# Fitting a nanobody to a helical patch on ClpS

The chemical problem at this site is how to cover a hydrophobic patch of isoleucine and phenylalanines while satisfying the charged and amide side chains around it. The patch lies mostly on helices of ClpS, the ATP-dependent Clp protease adapter protein from Shewanella sp., and the binder is a 119-residue nanobody. All structures and outcomes here are computed predictions, with no lab measurement behind them.

Target sequence: MGKTGNIEHVEERVESELMPPSMYKVILNNDDYTPMDFVIEVLQIFFRKNEQEATDIMLTIHHQGKGICGIFPYGIAETKVIQVNQFARQNQHPLLCSLEKA

Starting nanobody: EVQLVESGGGVVQPGGSLRLSCAASGFDSSDYIMSWVRQAPGKGPEWVSWITKNGRYTMYADSVKGRFTISRDNSKNTLYLQMNSLRPEDTALYYCATDVGGDYEFDSSSQGTLVTVSS

The predicted pose of the binder on its target:
């Protein structure tokens, strides 16, 4: 029986009701050095993909140069990009996560 | 019964080292990302580190990076935290948790192990 006490990640909603929310694709970019299993881990950890979904996106990244990991409002998308890039750099991988307006 | 039991805490001088253990029972911890979380007196919980299921990849909070090392031994169902170069601000109750699905949600059903760093 557990209590949730995580305060490091807070989801924010866009508060402006007068403008449609801007949505952003979060993208992983291929490189020649990041191991495929690391890419799968990123997709599972940060984008809640199951193993098959993560494998499919990893293969898309490998074969097509980039892959969409999810679509989020700007604040959430930016947070995902920061977290993924920090994880990659701490593990000595050049993997680049970026965002594009959807 | 699913349990996580922390041990290895104690009182240590600044600059000292401690190694914490978290023994899992009642489930296979290798199915989970595992985390260390700490709570200093009068403060909210602070995430410290996590490690992937197979132990290959890790992540640390900036405040501990370079001083703490998370590891796991899946054959012993056990998670570890090696803490070096300890500082008074590292004083806290330390507990381990499973992460489900990559969200930073922690199960705090255990009591943790107390680390006191005093000059």
């Amino acid at each position: 029986m557990g209590k949730t006490g995580n305060i490091e990640h807070v989801e924010e909603r866009v508060e402006s009701e007068l403008m449609p929310p801007s949505m952003y694709k979060v993208i992983l970019n291929n490189d020649d050095y990041t191991p495929m299993d690391f890419v799968i881990e990123v997709l599972q950890i940060f984008f809640r993909k199951n193993e098959q979904e993560a494998t499919d996106i990893m293969l898309t990244i490998h074969h097509q140069g980039k892959g969409i990991c999810g679509i989020f409002p700007y604040g959430i998308a930016e947070t995902k990009v920061i977290q993924v890039n920090q994880f990659a750099r701490q593990n000595q991988h050049p993997l680049l996560c970026s965002l594009e307006k959807a | 019964e699913v349990q996580l039991v922390e041990s290895g805490g104690g009182v240590v001088q600044p600059g000292g080292s401690l190694r914490l253990s978290c023994a899992a029972s009642g489930f296979d911890s290798s199915d989970y990302i595992m985390s260390w979380v700490r709570q200093a007196p009068g403060k909210g919980p602070e995430w410290v580190s996590w490690i992937t299921k197979n132990g290959r990849y890790t992540m640390y909070a900036d405040s501990v990076k370079g001083r703490f090392t998370i590891s796991r031994d899946n054959s012993k169902n056990t998670l570890y935290l090696q803490m070096n170069s300890l500082r008074p601000e590292d004083t806290a109750l330390y507990y381990c948790a499973t992460d489900v699905g990559g969200d930073y949600e922690f199960d705090s059903s255990s009591q943790g192990t107390l680390v006191t760093v005093s000059s």

Numbering is sequential along each chain and follows no antibody scheme. Every change is made to the template, meaning the best nanobody so far.

## 1. Glutamine in place of Thr58

Against the template, glutamine in place of Thr58 is predicted to leave the binder about as good as before. The pose shifts, but either residue hydrogen-bonds to target Asn91 through the backbone, which may explain the tolerance. The template keeps threonine.

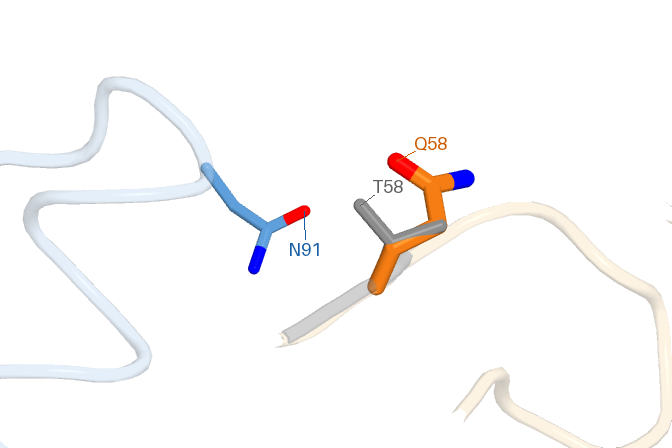
Glutamine (orange) in place of Thr58 (gray), with target Asn91 in blue. Only one of the repeated predictions is pictured each time, with dashes for its possible hydrogen bonds; only those that persist from model to model count as bonds in the text.

## 2. Isoleucine in place of Met59

With isoleucine in place of Met59, predicted binding gets much worse. Methionine lies against target Gln86, Phe87 and Gln90, whereas the variant cannot be placed reliably. A flexible, unbranched chain probably follows this surface better than one that branches next to the backbone. Met59 stays.

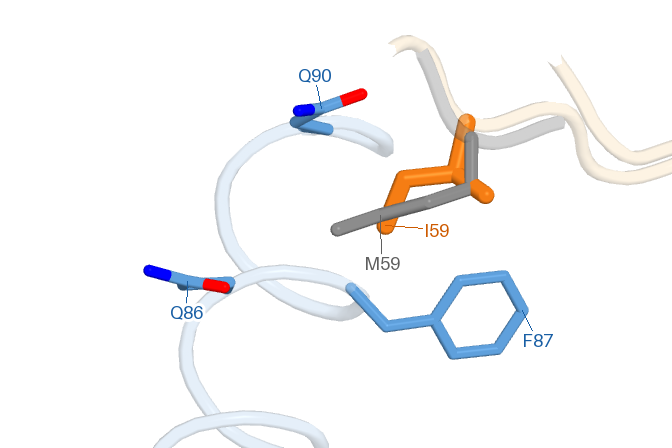
Isoleucine in place of Met59, laid onto the template's pose beside target Gln86, Phe87 and Gln90.

## 3. Leucine in place of Tyr57

Putting leucine in place of Tyr57 shifts modelled binding sharply for the worse. This CDR2 tyrosine hydrogen-bonds to target Asp37 and rests against it, along with Phe38, Glu41, Phe87, Asn91 and His93. The variant has no dependable pose, plausibly because leucine supplies neither the broad ring nor the hydroxyl. Tyr57 is kept.

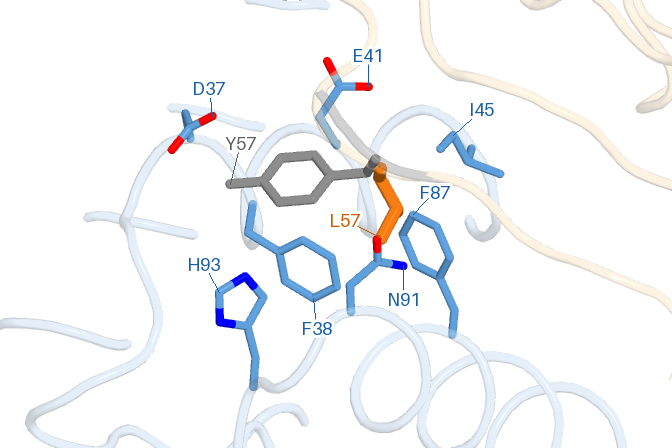
Leucine in place of Tyr57, overlaid on the template's pose among target residues including Asp37, Phe38, Glu41 and Phe87.

## 4. Tyrosine in place of Asp103

With the template as the baseline, tyrosine in place of Asp103 keeps predicted affinity roughly level. A salt bridge from CDR3 to target Arg48 gives way to a glancing contact, and the pose moves. That ion pair seems to add little, as is common where water competes for the charges. The change is not carried forward.

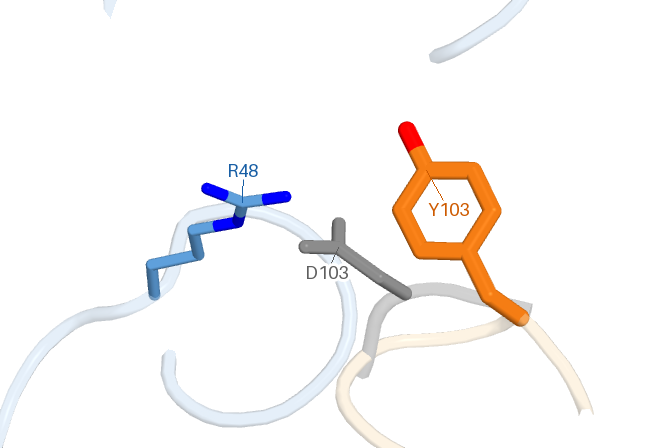
Tyrosine in place of Asp103, beside target Arg48.

## 5. Proline in place of Ile33

Proline in place of Ile33 is expected to hurt binding badly. The CDR1 isoleucine meets target Ile45, and with proline no convincing complex emerges. Proline restricts the backbone and removes its amide hydrogen, so it may distort the local structure as well as weaken that contact. The template is unchanged.

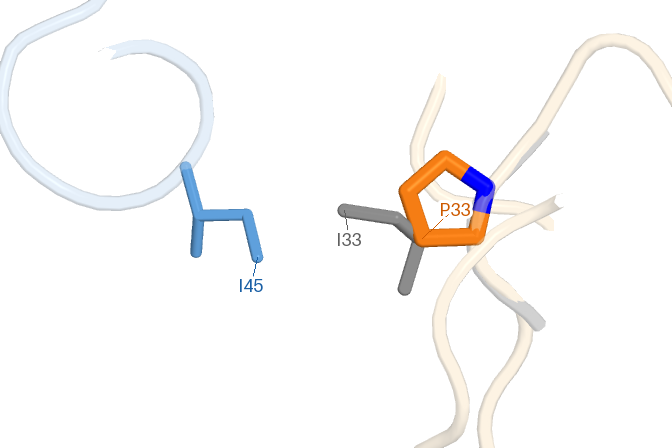
Proline in place of Ile33, laid onto the template's pose near target Ile45.

## 6. Phenylalanine in place of Trp50

The variant with phenylalanine in place of Trp50 is predicted to bind far more tightly than the template. Both rings sit on target Ile45, Phe46 and Phe87. Elsewhere, binder Gly102 gains a backbone-to-backbone hydrogen bond with target Ile45, binder Glu105 gains a salt bridge with target Arg48, and binder Met59 loses contact with target Gln90.

The smaller ring probably fits the hydrophobic patch more comfortably, letting its neighbors settle. This variant becomes the template.

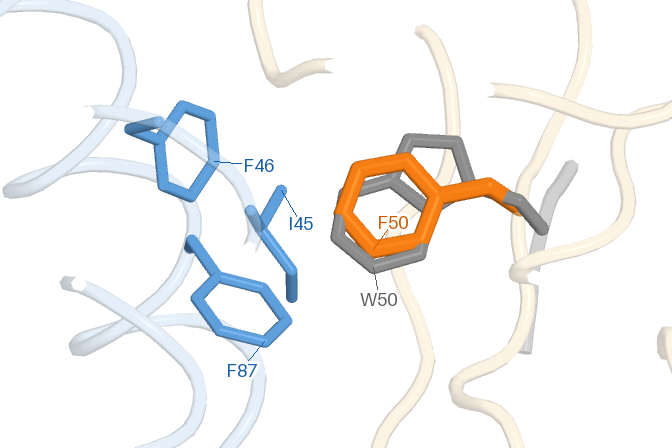
Phenylalanine in place of Trp50, with target Ile45, Phe46 and Phe87.

## 7. Phenylalanine in place of Met59

Phenylalanine in place of Met59 is predicted to give a binder on a par with the template. The ring keeps methionine's contacts with target Gln86 and Phe87 and adds Gln90, but the new bonds from binder Gly102 and Glu105 disappear. Gains and losses may cancel, and methionine remains.

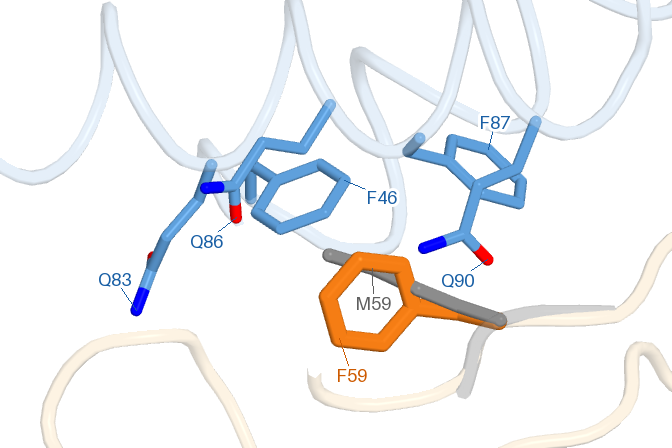
Phenylalanine in place of Met59, with target Phe46, Gln83, Gln86, Phe87 and Gln90.

## 8. Threonine in place of Met59

When it comes to threonine in place of Met59, computed binding gets far worse. The template's contacts with target Gln86 and Phe87 give way to an uncertain pose, and the change is dropped. Like isoleucine, threonine is beta-branched and shorter than methionine, suggesting that reach and shape matter here.

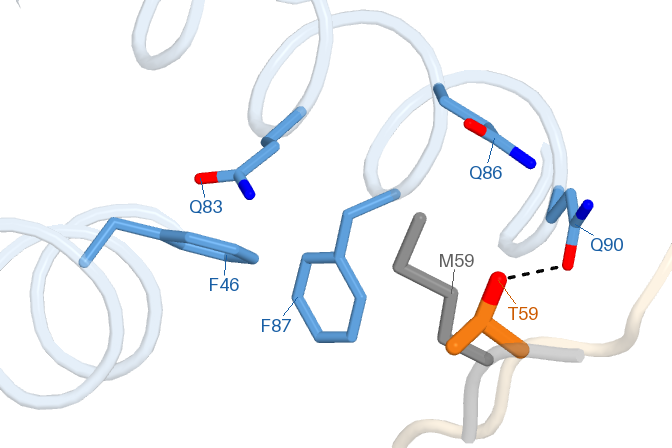
Threonine in place of Met59, overlaid on the template's pose near target residues including Gln86 and Phe87.

## 9. Isoleucine in place of Thr58

Introducing isoleucine in place of Thr58 shifts predicted binding unfavorably. The backbone hydrogen bond to target Asn91 survives, so the contacts do not explain the loss. Since glutamine is tolerated in the starting design, this position may prefer a polar side chain. Thr58 stays.

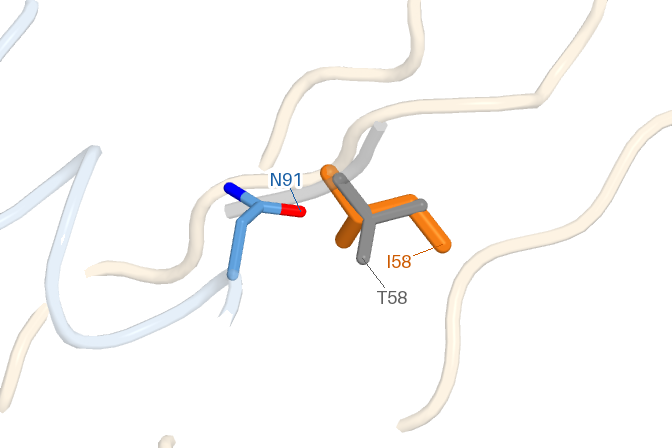
Isoleucine in place of Thr58, beside target Asn91.

## 10. Valine in place of Ile33

Relative to the template, valine in place of Ile33 raises predicted affinity. Valine still touches target Ile45, while the Gly102 hydrogen bond and Glu105 salt bridge made by the binder are lost, so neither looks essential. Trimming one carbon may ease the fit without the backbone constraint of proline. Val33 joins the template.

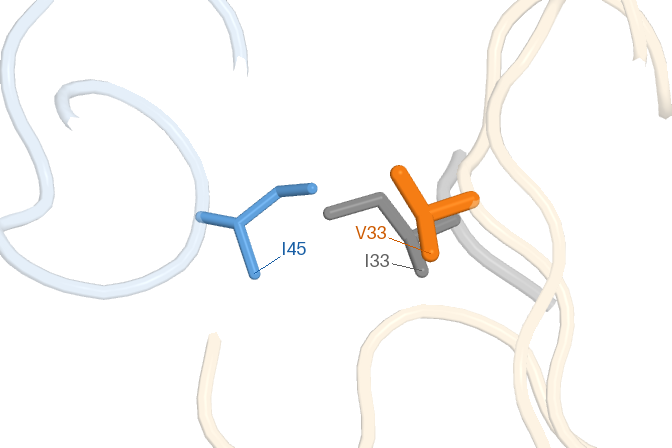
Valine in place of Ile33, beside target Ile45.

## 11. Asparagine in place of Met59, glutamate in place of Asp99

Together, asparagine in place of Met59 and glutamate in place of Asp99 hurt modelled binding severely. In this template, methionine spans target Gln83, Gln86 and Phe87. Asparagine keeps only Phe87 of these and hydrogen-bonds to target Gln90 in a shifted pose. Neither acid at binder position 99 holds a lasting target contact.

Lost packing is a plausible cause, but the two changes cannot be separated, and both are discarded.

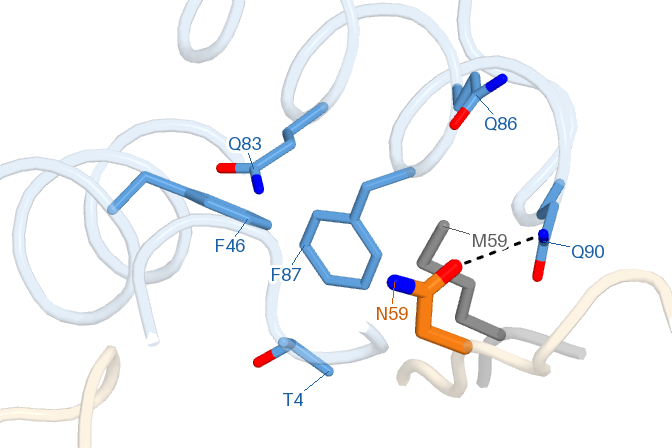
Asparagine in place of Met59, with target residues including Gln83, Gln86, Phe87 and Gln90.

## 12. Tryptophan in place of Phe50

The variant with tryptophan in place of Phe50 is expected to bind less tightly than the template. The larger ring still covers target Ile45, Phe46 and Phe87, but the pose moves and binder Met59 trades target Gln83 for Gln90. The extra bulk appears to seat the nanobody differently. Phe50 is retained.

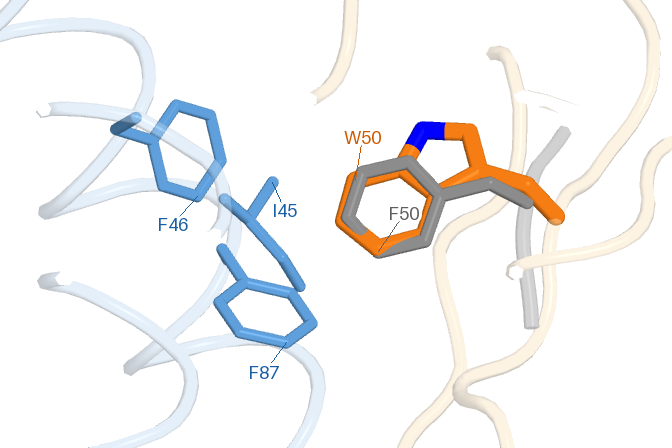
Tryptophan in place of Phe50, with target Ile45, Phe46 and Phe87.

## 13. Arginine in place of Gly101, tryptophan in place of Gly102

Arginine in place of Gly101 plus tryptophan in place of Gly102 is predicted to make a better binder than the template. Neither position touches the target consistently before or after, so direct contacts offer no explanation. Replacing two glycines could stiffen CDR3, though neither change can be credited alone. Both enter the template.

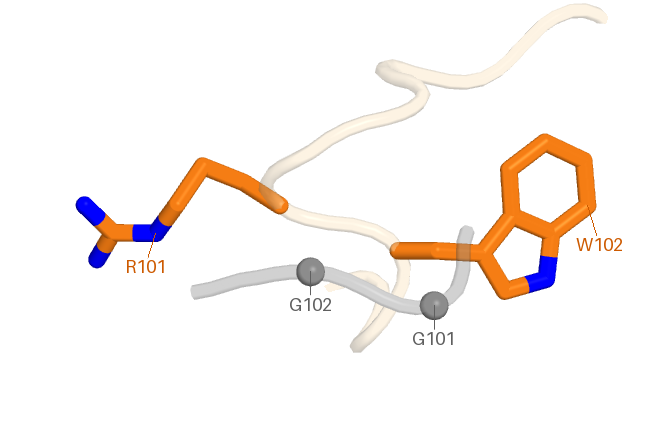
Arginine in place of Gly101 and tryptophan in place of Gly102, with the old binder laid onto the new pose and no target residue close enough to draw.

## 14. Valine in place of Phe50, glutamine in place of Tyr57

With valine in place of Phe50 and glutamine in place of Tyr57, predicted binding falls steeply. In the template, Phe50 covers target Ile45, Phe46 and Phe87, while Tyr57 engages target Asp37, Phe38, Glu41, Phe87 and Asn91. The variant finds no trustworthy pose. Losing both rings likely strips out the core of the interface, though each one's share is unknown. Neither change is kept.

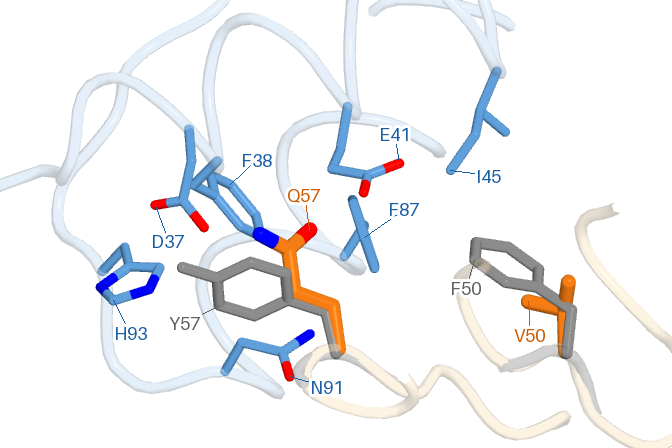
Valine in place of Phe50 and glutamine in place of Tyr57, laid onto the template's pose near target residues including Asp37, Phe38, Ile45 and Phe87.

## 15. Tryptophan in place of Phe50, alongside Arg101 and Trp102

In the current template, tryptophan in place of Phe50 shifts computed binding strongly for the worse. The ring again meets target Ile45, Phe46 and Phe87, and binder Met59 again loses target Gln83. This agrees with steps 6 and 12 and suggests that fit matters even when a ring's partners are identical. Phenylalanine stays.

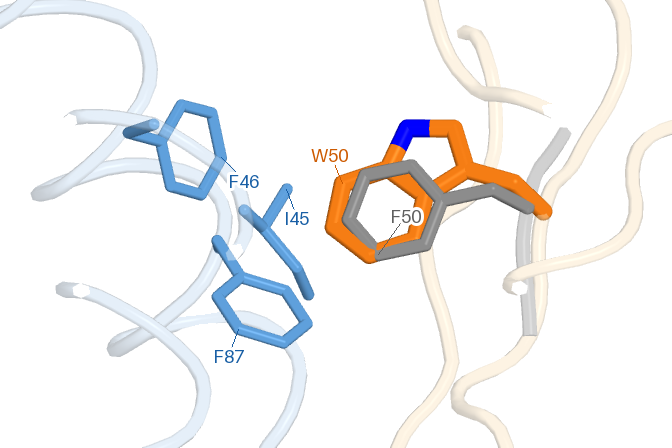
Tryptophan in place of Phe50, beside target Ile45, Phe46 and Phe87.

## 16. Lysine in place of Asp99

Compared with the template, lysine in place of Asp99 greatly lowers predicted affinity. Aspartate only grazes target Arg48, and lysine has no persistent target partner. The pose shifts, and binder Tyr57 loses contact with target Glu41. The reversed charge might repel Arg48 or disturb CDR3, but such a faint contact cannot settle the cause. Asp99 stays.

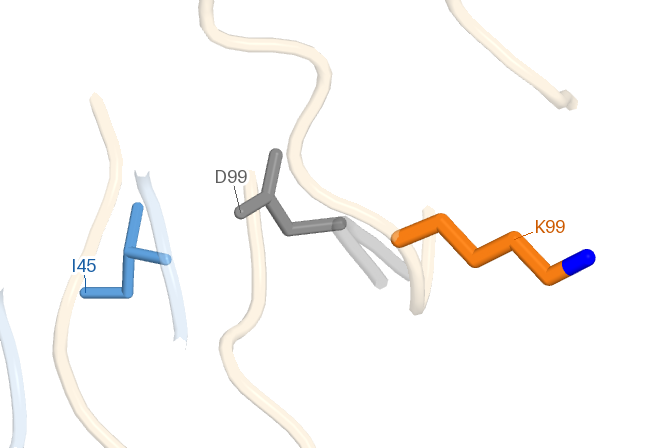
Lysine in place of Asp99, with target Ile45.

## What this target wants from a binder

The best design is the one from step 13. It differs from the start by Val33, Phe50, Arg101 and Trp102, and is predicted to bind far better, with a confidently modelled interface.

Final nanobody: EVQLVESGGGVVQPGGSLRLSCAASGFDSSDYVMSWVRQAPGKGPEWVSFITKNGRYTMYADSVKGRFTISRDNSKNTLYLQMNSLRPEDTALYYCATDVRWDYEFDSSSQGTLVTVSS

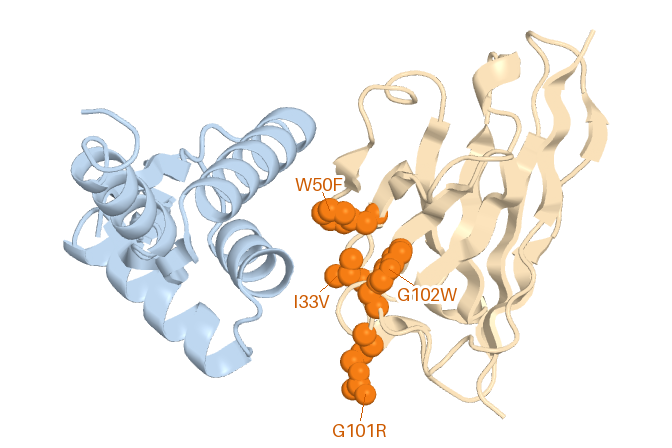
The final complex, with the target pale blue, the binder pale orange and the side chains that differ from the start as orange spheres.

The predictions favor a closely sized aromatic core. Binder Phe50 covers target Ile45, Phe46 and Phe87, while binder Tyr57 offers a ring to target Phe38 and Phe87 and a hydrogen bond to Asp37. Beside them, position 33 does best with a small hydrophobic valine against target Ile45. Position 59 needs the reach of methionine or phenylalanine to lie across target Gln86 and Phe87.

Around that core, binder Arg56 pairs with target Asp37, and binder Thr52 and Lys65 touch target Glu41 and Gln90. Binder Thr58 and Tyr60 make backbone hydrogen bonds to target Asn91 and Gln90. In CDR3, the predictions favor keeping Asp99 and taking Arg101 and Trp102 together, while a salt bridge to target Arg48 appears optional.

On the same computed evidence, a binder should avoid tryptophan at 50, proline at 33, loss of the tyrosine at 57, isoleucine at 58, short or beta-branched side chains at 59, and lysine at 99.